Designing a minibinder against Spo0M

The surface this binder covers on Spo0M, a sporulation control protein from Rheinheimera, has three parts: an exposed strand edge flanked by hydrophobic side chains, an acidic patch running into a loop, and a largely nonpolar N-terminal helix. The 68-residue minibinder lays a short strand along the edge and two helices across the rest. All structures and binding outcomes here are computed predictions, not assay measurements.

Target sequence: MDYMMLKQLLASAGIGACKIDTQLANNQCVPGGSLSGQILIQGGAVAQQINGFSLALMTRVKVKTDNGEHYQNFCLQRFRLSESMLVEAGARHQLPFDLRLSAELPVTHLPHHTVGKVWLCTEADIAMALDPSDNDLLRIDASPLVLNCISAMLELGYQLQKVDVEKGYLQVPGKRSQSGCYQEFEFRPRQWLSGIKEVELSFIPDGADTLVLVEVDRSFRGDSYRTLRLAPHASVAQVQQTLRNILG

Starting binder: MIIEMVDEKEYERNKALREIPKIIYVSGGLLEEAETVSEEEREEIFRTLEKLSEKLRANIRAYIRLLQ

The two are predicted to dock like this:
């Protein structure tokens, strides 16, 4: 009697409890695309009732305060799976899923560089017990258009200094970002004595096109903004010409 | 099976309201069992209670943050 009660109480606290392991079909993701896989559920020492699952797309965002800057975890999207199941001691179950990803997912990788972190956090809702979880890193490569924008900036004599995801919304004429965070690509000129101190690019998807917010910090002038609309197939040369018109 | 996008603040609020009572209930049960179990089992109970205390603090702070 007391041994069985202790076993149940310990499992409710996570000791000898159900475990979950999320297995992705492919961890390479495209913003606005699909992410599929399965949740593997392994029963523990006692039977436990699962009332559902949560799948959250997570990133790290920079938050600016009066006292400086810090980073925190941020949920871009959260999905609820309403699957209910009784998991007997030692039993195994699997639950497939297919998620539609936000078009605003941050880029994690450029050629030769990791520039961000995005992961899937899976939690199971266990009746009268603490929820187990699992985390899986995702890879989100920059689109050809984003790569062409970076290449155009490099050819104009800039270098990429850093990439951050910031908490907040971008607003440009006719469009506002939706996810509550946005990614900035910060460039600085290679040559000493340019009139420009810094250029930041941010990208807002708009149907098949991309709106590019160009923020320019100039010596003796303060910041200025321009918004570009670029087709997905815009070439490096086309992007370079448009950027030269803004930066020059 | 249904997959739904959910509001993050509402999800976090509901999770905290669900978890805090669970932690309190399980902690009370473990304390009652500690009086009648072996020394080895009592040691495991105390380690578990320490972890539950950390989780309780985290859930309370998460809930309070959502009220601000």
């Amino acid at each position: 009697m007391d041994y069985m009660m202790l076993k149940q109480l310990l499992a409710s606290a996570g000791i000898g409890a159900c475990k979950i392991d999320t297995q992705l079909a492919n961890n390479q993701c495209v913003p606005g695309g699909s992410l599929s896989g399965q949740i593997l559920i392994q029963g523990g020492a006692v039977a436990q009732q699962i009332n559902g699952f949560s799948l959250a797309l997570m990133t790290r965002v920079k938050v600016k305060t009066d006292n400086g800057e810090h980073y925190q975890n941020f949920c871009l999207q959260r999905f609820r799976l309403s699957e209910s199941m009784l998991v007997e001691a030692g039993a195994r179950h699997q639950l497939p899923f297919d998620l539609r990803l936000s078009a605003e997912l941050p880029v994690t990788h450029l050629p030769h560089h990791t520039v961000g972190k995005v992961w899937l956090c899976t939690e199971a809702d266990i009746a009268m017990a603490l929820d187990p979880s699992d985390n899986d890193l995702l890879r989100i490569d920059a689109s050809p258009l984003v790569l062409n924008c970076i290449s155009a900036m490099l050819e104009l004599g800039y270098q990429l200094q850093k990439v951050d995801v910031e908490k907040g919304y971008l607003q440009v004429p006719g469009k506002r970002s939706q996810s509550g965070c946005y990614q900035e690509f910060e460039f600085r000129p290679r040559q000493w004595l340019s009139g420009i101190k810094e250029v930041e690019l941010s990208f807002i998807p708009d149907g098949a096109d991309t709106l590019v917010l160009v923020e320019v910090d100039r010596s003796f002038r303060g910041d200025s903004y321009r918004t570009l609309r670029l087709a997905p197939h815009a070439s490096v040369a086309q992007v370079q010409q448009t950027l030269r018109n803004i930066l020059g | 099976m249904i997959i739904e996008m959910v509001d993050e603040k509402e999800y976090e609020r509901n999770k905290a309201l669900r978890e805090i009572p669970k932690i309190i209930y399980v902690s009370g049960g473990l304390l009652e069992e500690a009086e009648t179990v072996s020394e080895e089992e009592r040691e495991e109970i105390f380690r578990t209670l320490e972890k539950l205390s950390e989780k309780l603090r985290a859930n309370i702070r998460a809930y309070i943050r959502l009220l601000q």

Each candidate is made from, and compared with, the parent, meaning the best design so far. Edited residues always belong to the binder, and the partners they touch belong to the target.

1. E8D+Y11R+E41A. In the parent, E8 forms a salt bridge with target R78, Y11 rests on S54 and R78 and hydrogen-bonds to E123, and E41 touches L6. Against the target, this candidate shows a predicted loss in affinity. The bridge and the ring's contacts disappear, and A41 only grazes L6. Placing R11 beside target R78 probably adds repulsion.

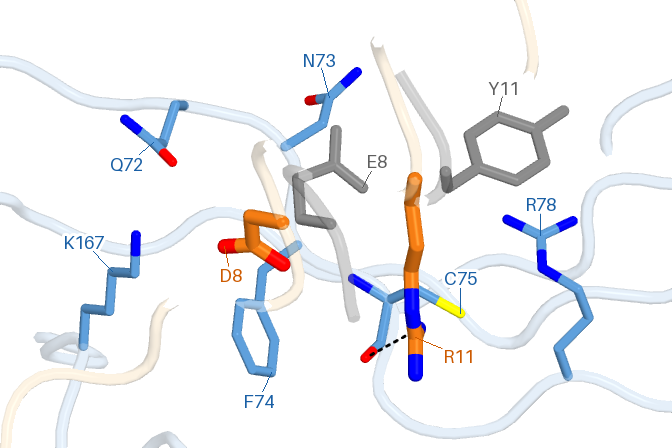
Y11R and E8D near target C75 and R78, with the old binder overlaid on the new pose, old side chains gray, new ones orange and target residues blue. Throughout, dashed lines are the polar contacts of just the one model drawn; the description keeps to bonds found in a majority of the models.

2. E8W+T48W. E8 lies against target C75 and R78, and T48 against L10. For this candidate, predicted affinity declines sharply. No reliable pose emerges, so contacts cannot explain the result, though two tryptophans may be too bulky.

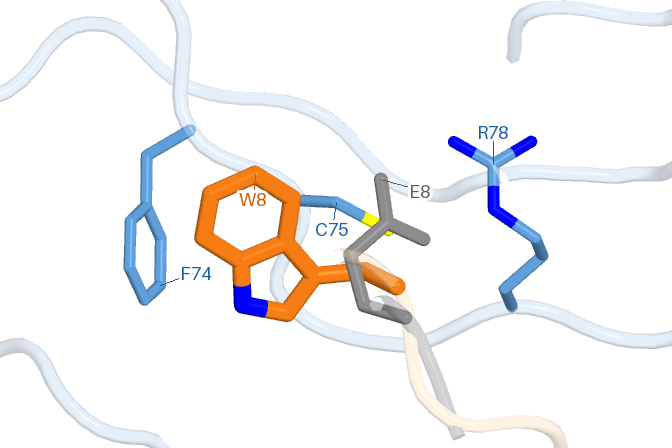
E8W beside target F74, C75 and R78.

3. I3Y+K51Y. I3, on the binder's strand, sits among target F79, L81 and L99, while K51 brushes I15. This candidate is predicted to bind about as strongly as the parent, which stays. Y3 keeps that packing and hydrogen-bonds to the R100 backbone, but losses elsewhere, including binder I2's backbone bond to target S82, may offset this.

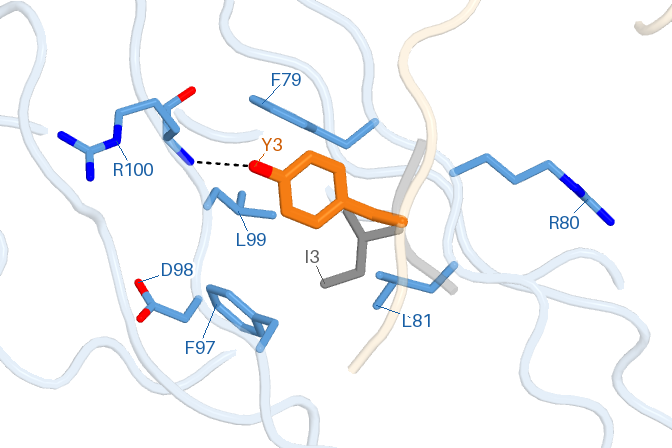
I3Y among target F79, L81, L99 and R100.

4. E8R+E33D. E8 pairs with target R78, and E33 touches target M5 near the like-charged D2. The computed result is a loss in affinity. R8 finds backbone hydrogen bonds at C75, L76 and S179, while D33 shifts to target M1 and L6. These contacts may not repay the lost salt bridge.

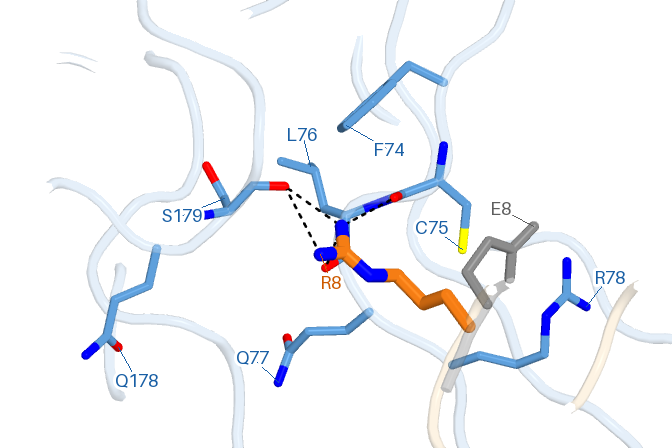
E8R with target C75, L76, R78 and S179.

5. E8D+V26I+K51R. E8 bridges to target R78, V26 meets S12 on the target helix, and K51 skims I15. Predicted affinity improves, and all three edits carry forward. D8 keeps the bridge this time, I26 also reaches A13, and R51 makes only glancing contact; binder T48 picks up I15. Fuller packing on the helix is a plausible cause, though no edit is isolated.

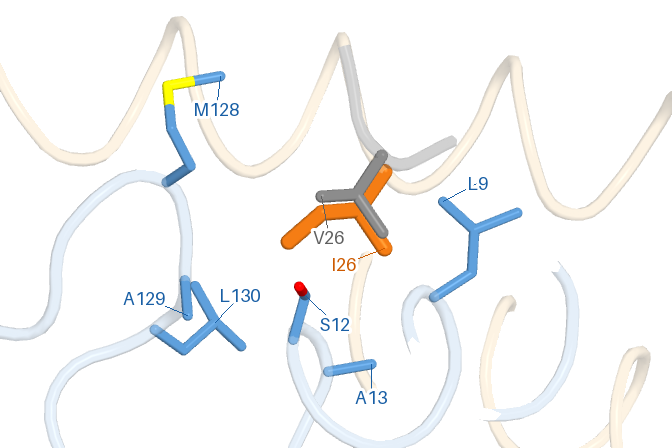
V26I facing target L9, S12 and A13.

6. I3D+T48D. I3 nestles among target F79, L81, F97 and L99, and T48 touches I15. The candidate is expected to bind far less strongly than the parent. There is no dependable pose to inspect, but both edits put carboxylates at nonpolar sites, where shedding water is probably costly.

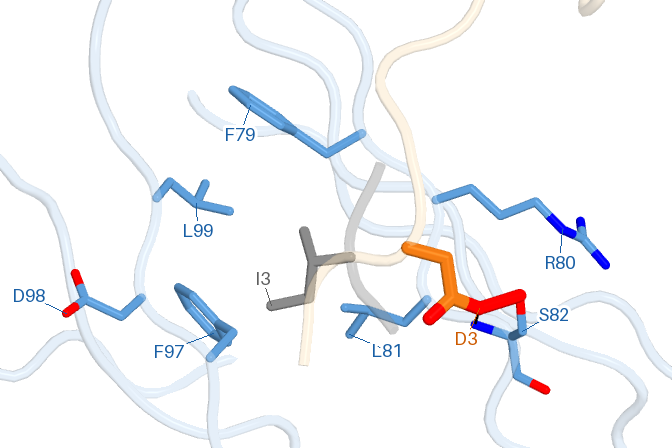
I3D with target F79, L81, F97 and L99.

7. V6A+Y11Q+Y25N. V6 pairs backbone to backbone with target R78, Y11 contacts S54, R78 and E123, and Y25 covers M128. The prediction is a loss in affinity. A6 loses the backbone bond and touches Y169 instead, Q11 scarcely reaches the target, and N25 has no lasting contact. Smaller side chains seem to loosen several parts of the interface together.

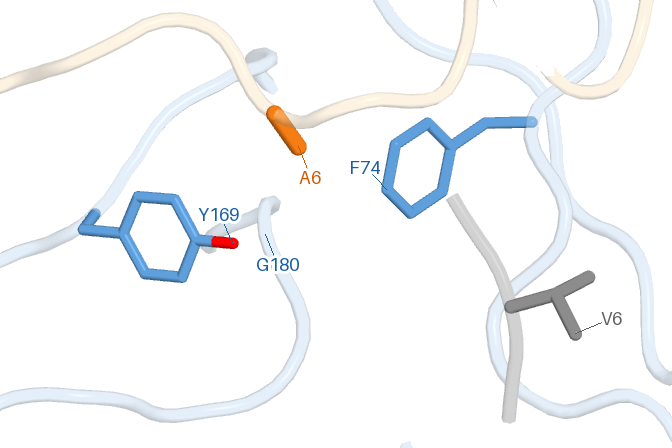
V6A near target F74, Y169 and G180, with the old binder overlaid on the new pose.

8. M5I+E19Q+E33I. Binder M5 touches target Q77 and F79, E19 sits near the like-charged D131, and E33 meets target M5 and L6. Modelled affinity holds steady, and the parent is kept. Q19 drops the charge and gains L130, while I5 retains only F79 and I33 only L6. Relieved repulsion and lost packing may cancel.

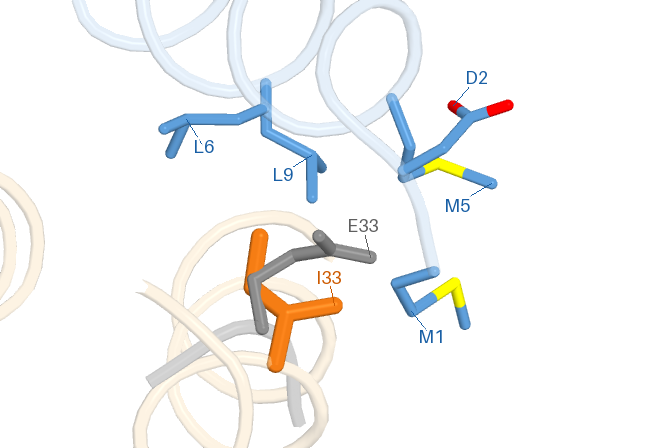
E33I beside target M5, L6 and L9.

9. M5D+I26V. Binder M5 lies on target Q77 and F79, and I26 on S12 and A13. This candidate is predicted to bind less strongly than the parent. V26 keeps both partners, D5 keeps only F79, and binder T48 loses I15. A charge against an aromatic ring, thinner packing on the helix, or both could be responsible.

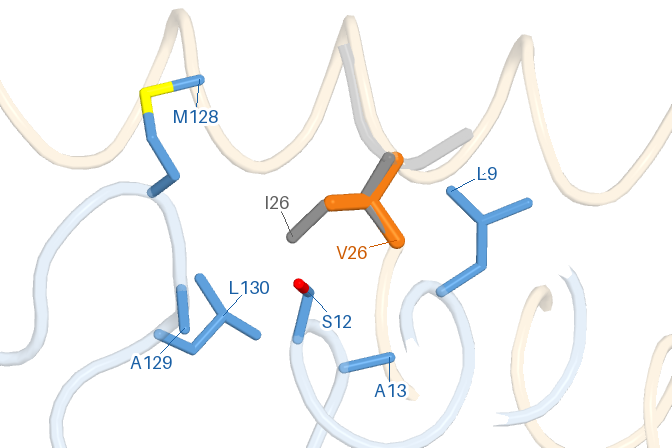
I26V facing target S12 and A13.

10. Y11R+I26T. Y11 engages target S54, R78 and E123, while I26 covers S12 and A13. The calculation gives a large loss in affinity. R11 forms a salt bridge with E123 but again sits beside the positive R78, and T26 trades A13 for L9. Repulsion and a polar group at a packing site probably outweigh the new bridge.

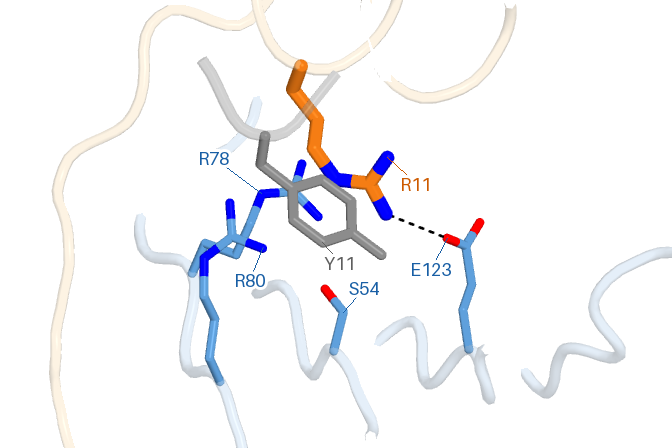
Y11R among target S54, R78, R80 and E123.

11. E44L+A62L. On the binder's second helix, E44 touches target I15, and A62 has no stable partner. Predicted affinity improves, making this the new parent. L44 contacts both L10 and I15, a patch that should suit leucine better than glutamate. L62 still makes no steady contact, though an effect on the binder's own fold cannot be excluded.

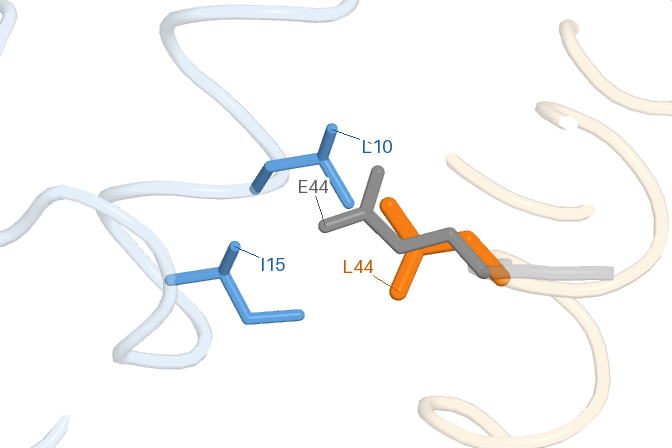
E44L beside target L10 and I15.

12. E19Q+P21I. E19 lies near the acidic target D131, and P21 sits within the binder's first helix without a regular partner. The candidate is expected to bind more strongly than the parent, and both edits are kept. Q19 only brushes A129, L130 and D131, and I21 gains no contact. Less repulsion and a helix freed of proline are both plausible reasons; E19Q also appeared in candidate 8 without a net gain.

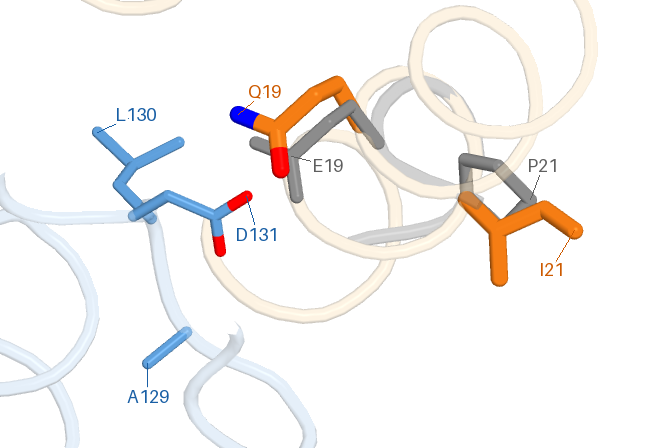
E19Q and P21I with target A129, L130 and D131.

13. V6E+I26V. V6 holds target R78 through packing and a backbone bond, and I26 rests on S12 and A13. The modelled outcome is a loss in affinity. V26 keeps its partners, but E6 disengages, and the backbone bond to target S82 passes from binder I2 to binder M1. This suggests that the strand slips out of register.

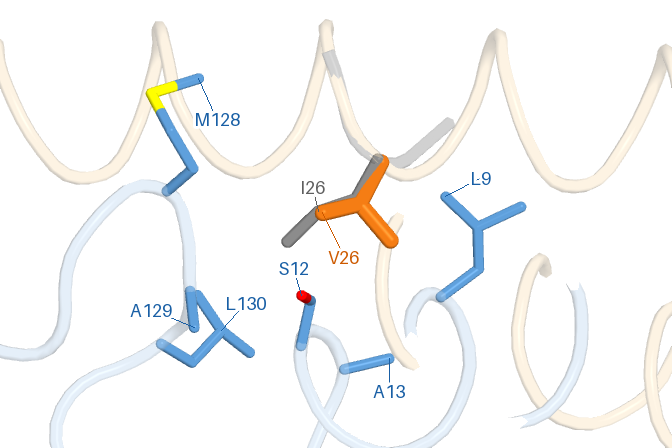
I26V near target S12, A13 and L130.

14. K22F+I26H+E33V. K22 bridges to target D125 and D131 and hydrogen-bonds to the I126 and A129 backbones; I26 and E33 lie along the target helix. Computed affinity declines steeply. F22 packs against the loop but makes none of lysine's polar bonds, H26 leaves S12 and A13 for L9, and V33 touches L6 and L9. Losing the lysine network is probably part of the cost.

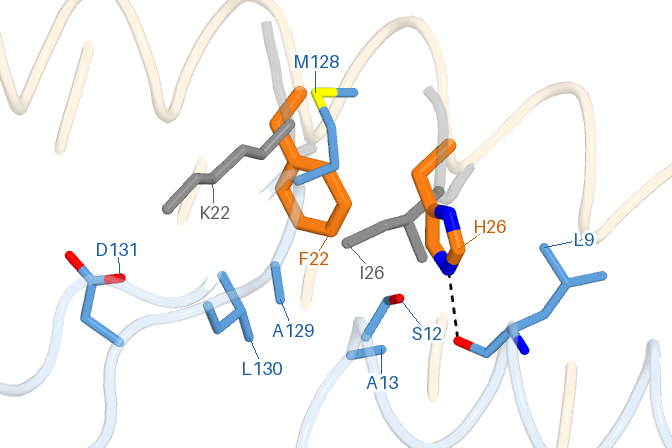
K22F and I26H with target L9, S12, A129 and D131.

15. E33G+L44Y+R51V. E33 contacts target M5 and L6, L44 touches L10, and R51 now hydrogen-bonds to the A13 backbone. This candidate is predicted to bind less strongly than the parent. Y44 reaches L10 and I15, but G33 gives up its packing and V51 its hydrogen bond. Those losses likely dominate, and glycine may also weaken the binder's helix.

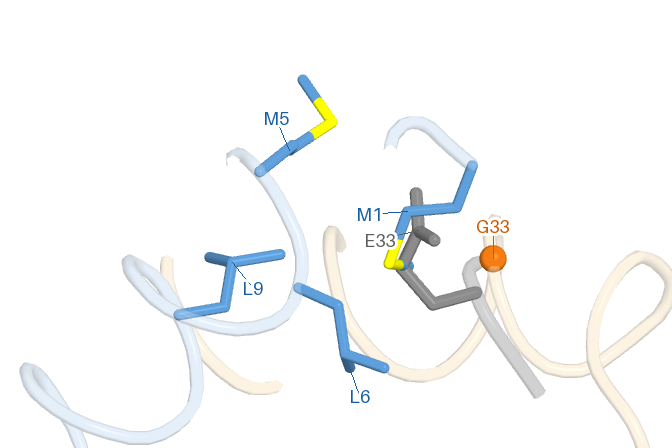
E33G near target M1, M5, L6 and L9.

16. I3F+K22M. I3 occupies the hydrophobic patch around target F79, and K22 ties together D125 and D131. The result is a predicted loss in affinity. F3 adds F53, L55 and R80, but binder I2 loses its bond to S82. M22 keeps the packing on M128 and A129 without the polar bonds, suggesting again that lysine's charged tip matters.

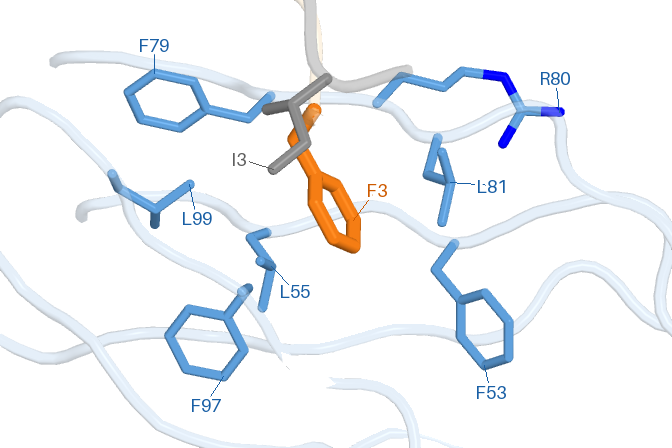
I3F among target F53, L55, F79 and F97.

17. K15Y+Y25I. K15 forms a salt bridge with target E123, and Y25 leans on M128. Predicted affinity declines. Both replacements touch the same partners, but Y15 cannot form the bridge, and binder R18 loses its own to target D125. Poorer charge pairing with the acidic patch is the likely reason.

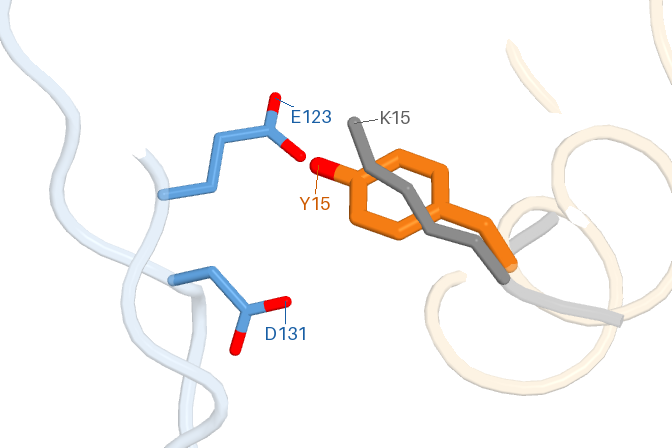
K15Y with target E123 and D131.

The best design is candidate 12, which carries E8D+E19Q+P21I+V26I+E44L+K51R+A62L and is predicted to bind far better than the start.

Final binder: MIIEMVDDKEYERNKALRQIIKIIYISGGLLEEAETVSEEERELIFRTLERLSEKLRANIRLYIRLLQ

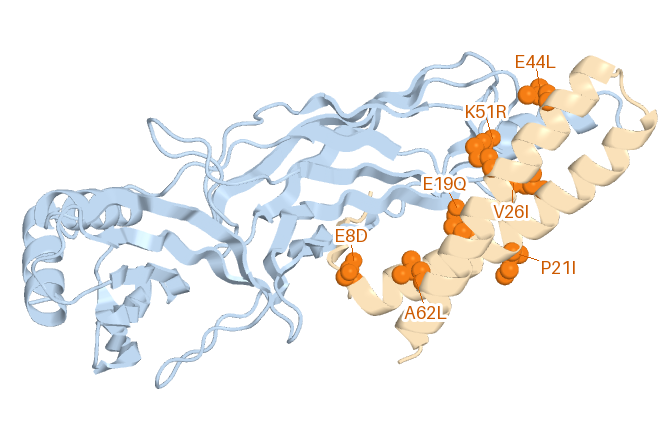
The final complex, with the target pale blue, the binder pale orange and side chains that differ from the start as orange spheres.

Because the edits come in groups, what this target wants at each position is an inference. Along the strand edge, the predictions favor backbone pairing of binder I2, E4 and V6 with target S82, R80 and R78, supported by hydrophobic side chains at binder positions 3, 5 and 6. Around target R78, they favor an acid at position 8 and tyrosine at 11.

Across the acidic patch, the predictions favor positive charge: binder K15 against target E123, R18 against D125, and K22 against both D125 and D131. Neutral glutamine at 19 does well together with isoleucine in place of proline at 21. On the target helix, they favor aliphatic packing from binder I26 and L44, with R51 bonding to the backbone of target A13.

The things to avoid are acids at binder positions 3, 5, 6 and 48, arginine near target R78, paired tryptophans at 8 and 48, smaller or polar residues at 26, and uncharged replacements for K15 or K22. In these predictions, extra packing does not rescue a candidate that gives up the K22 salt bridges.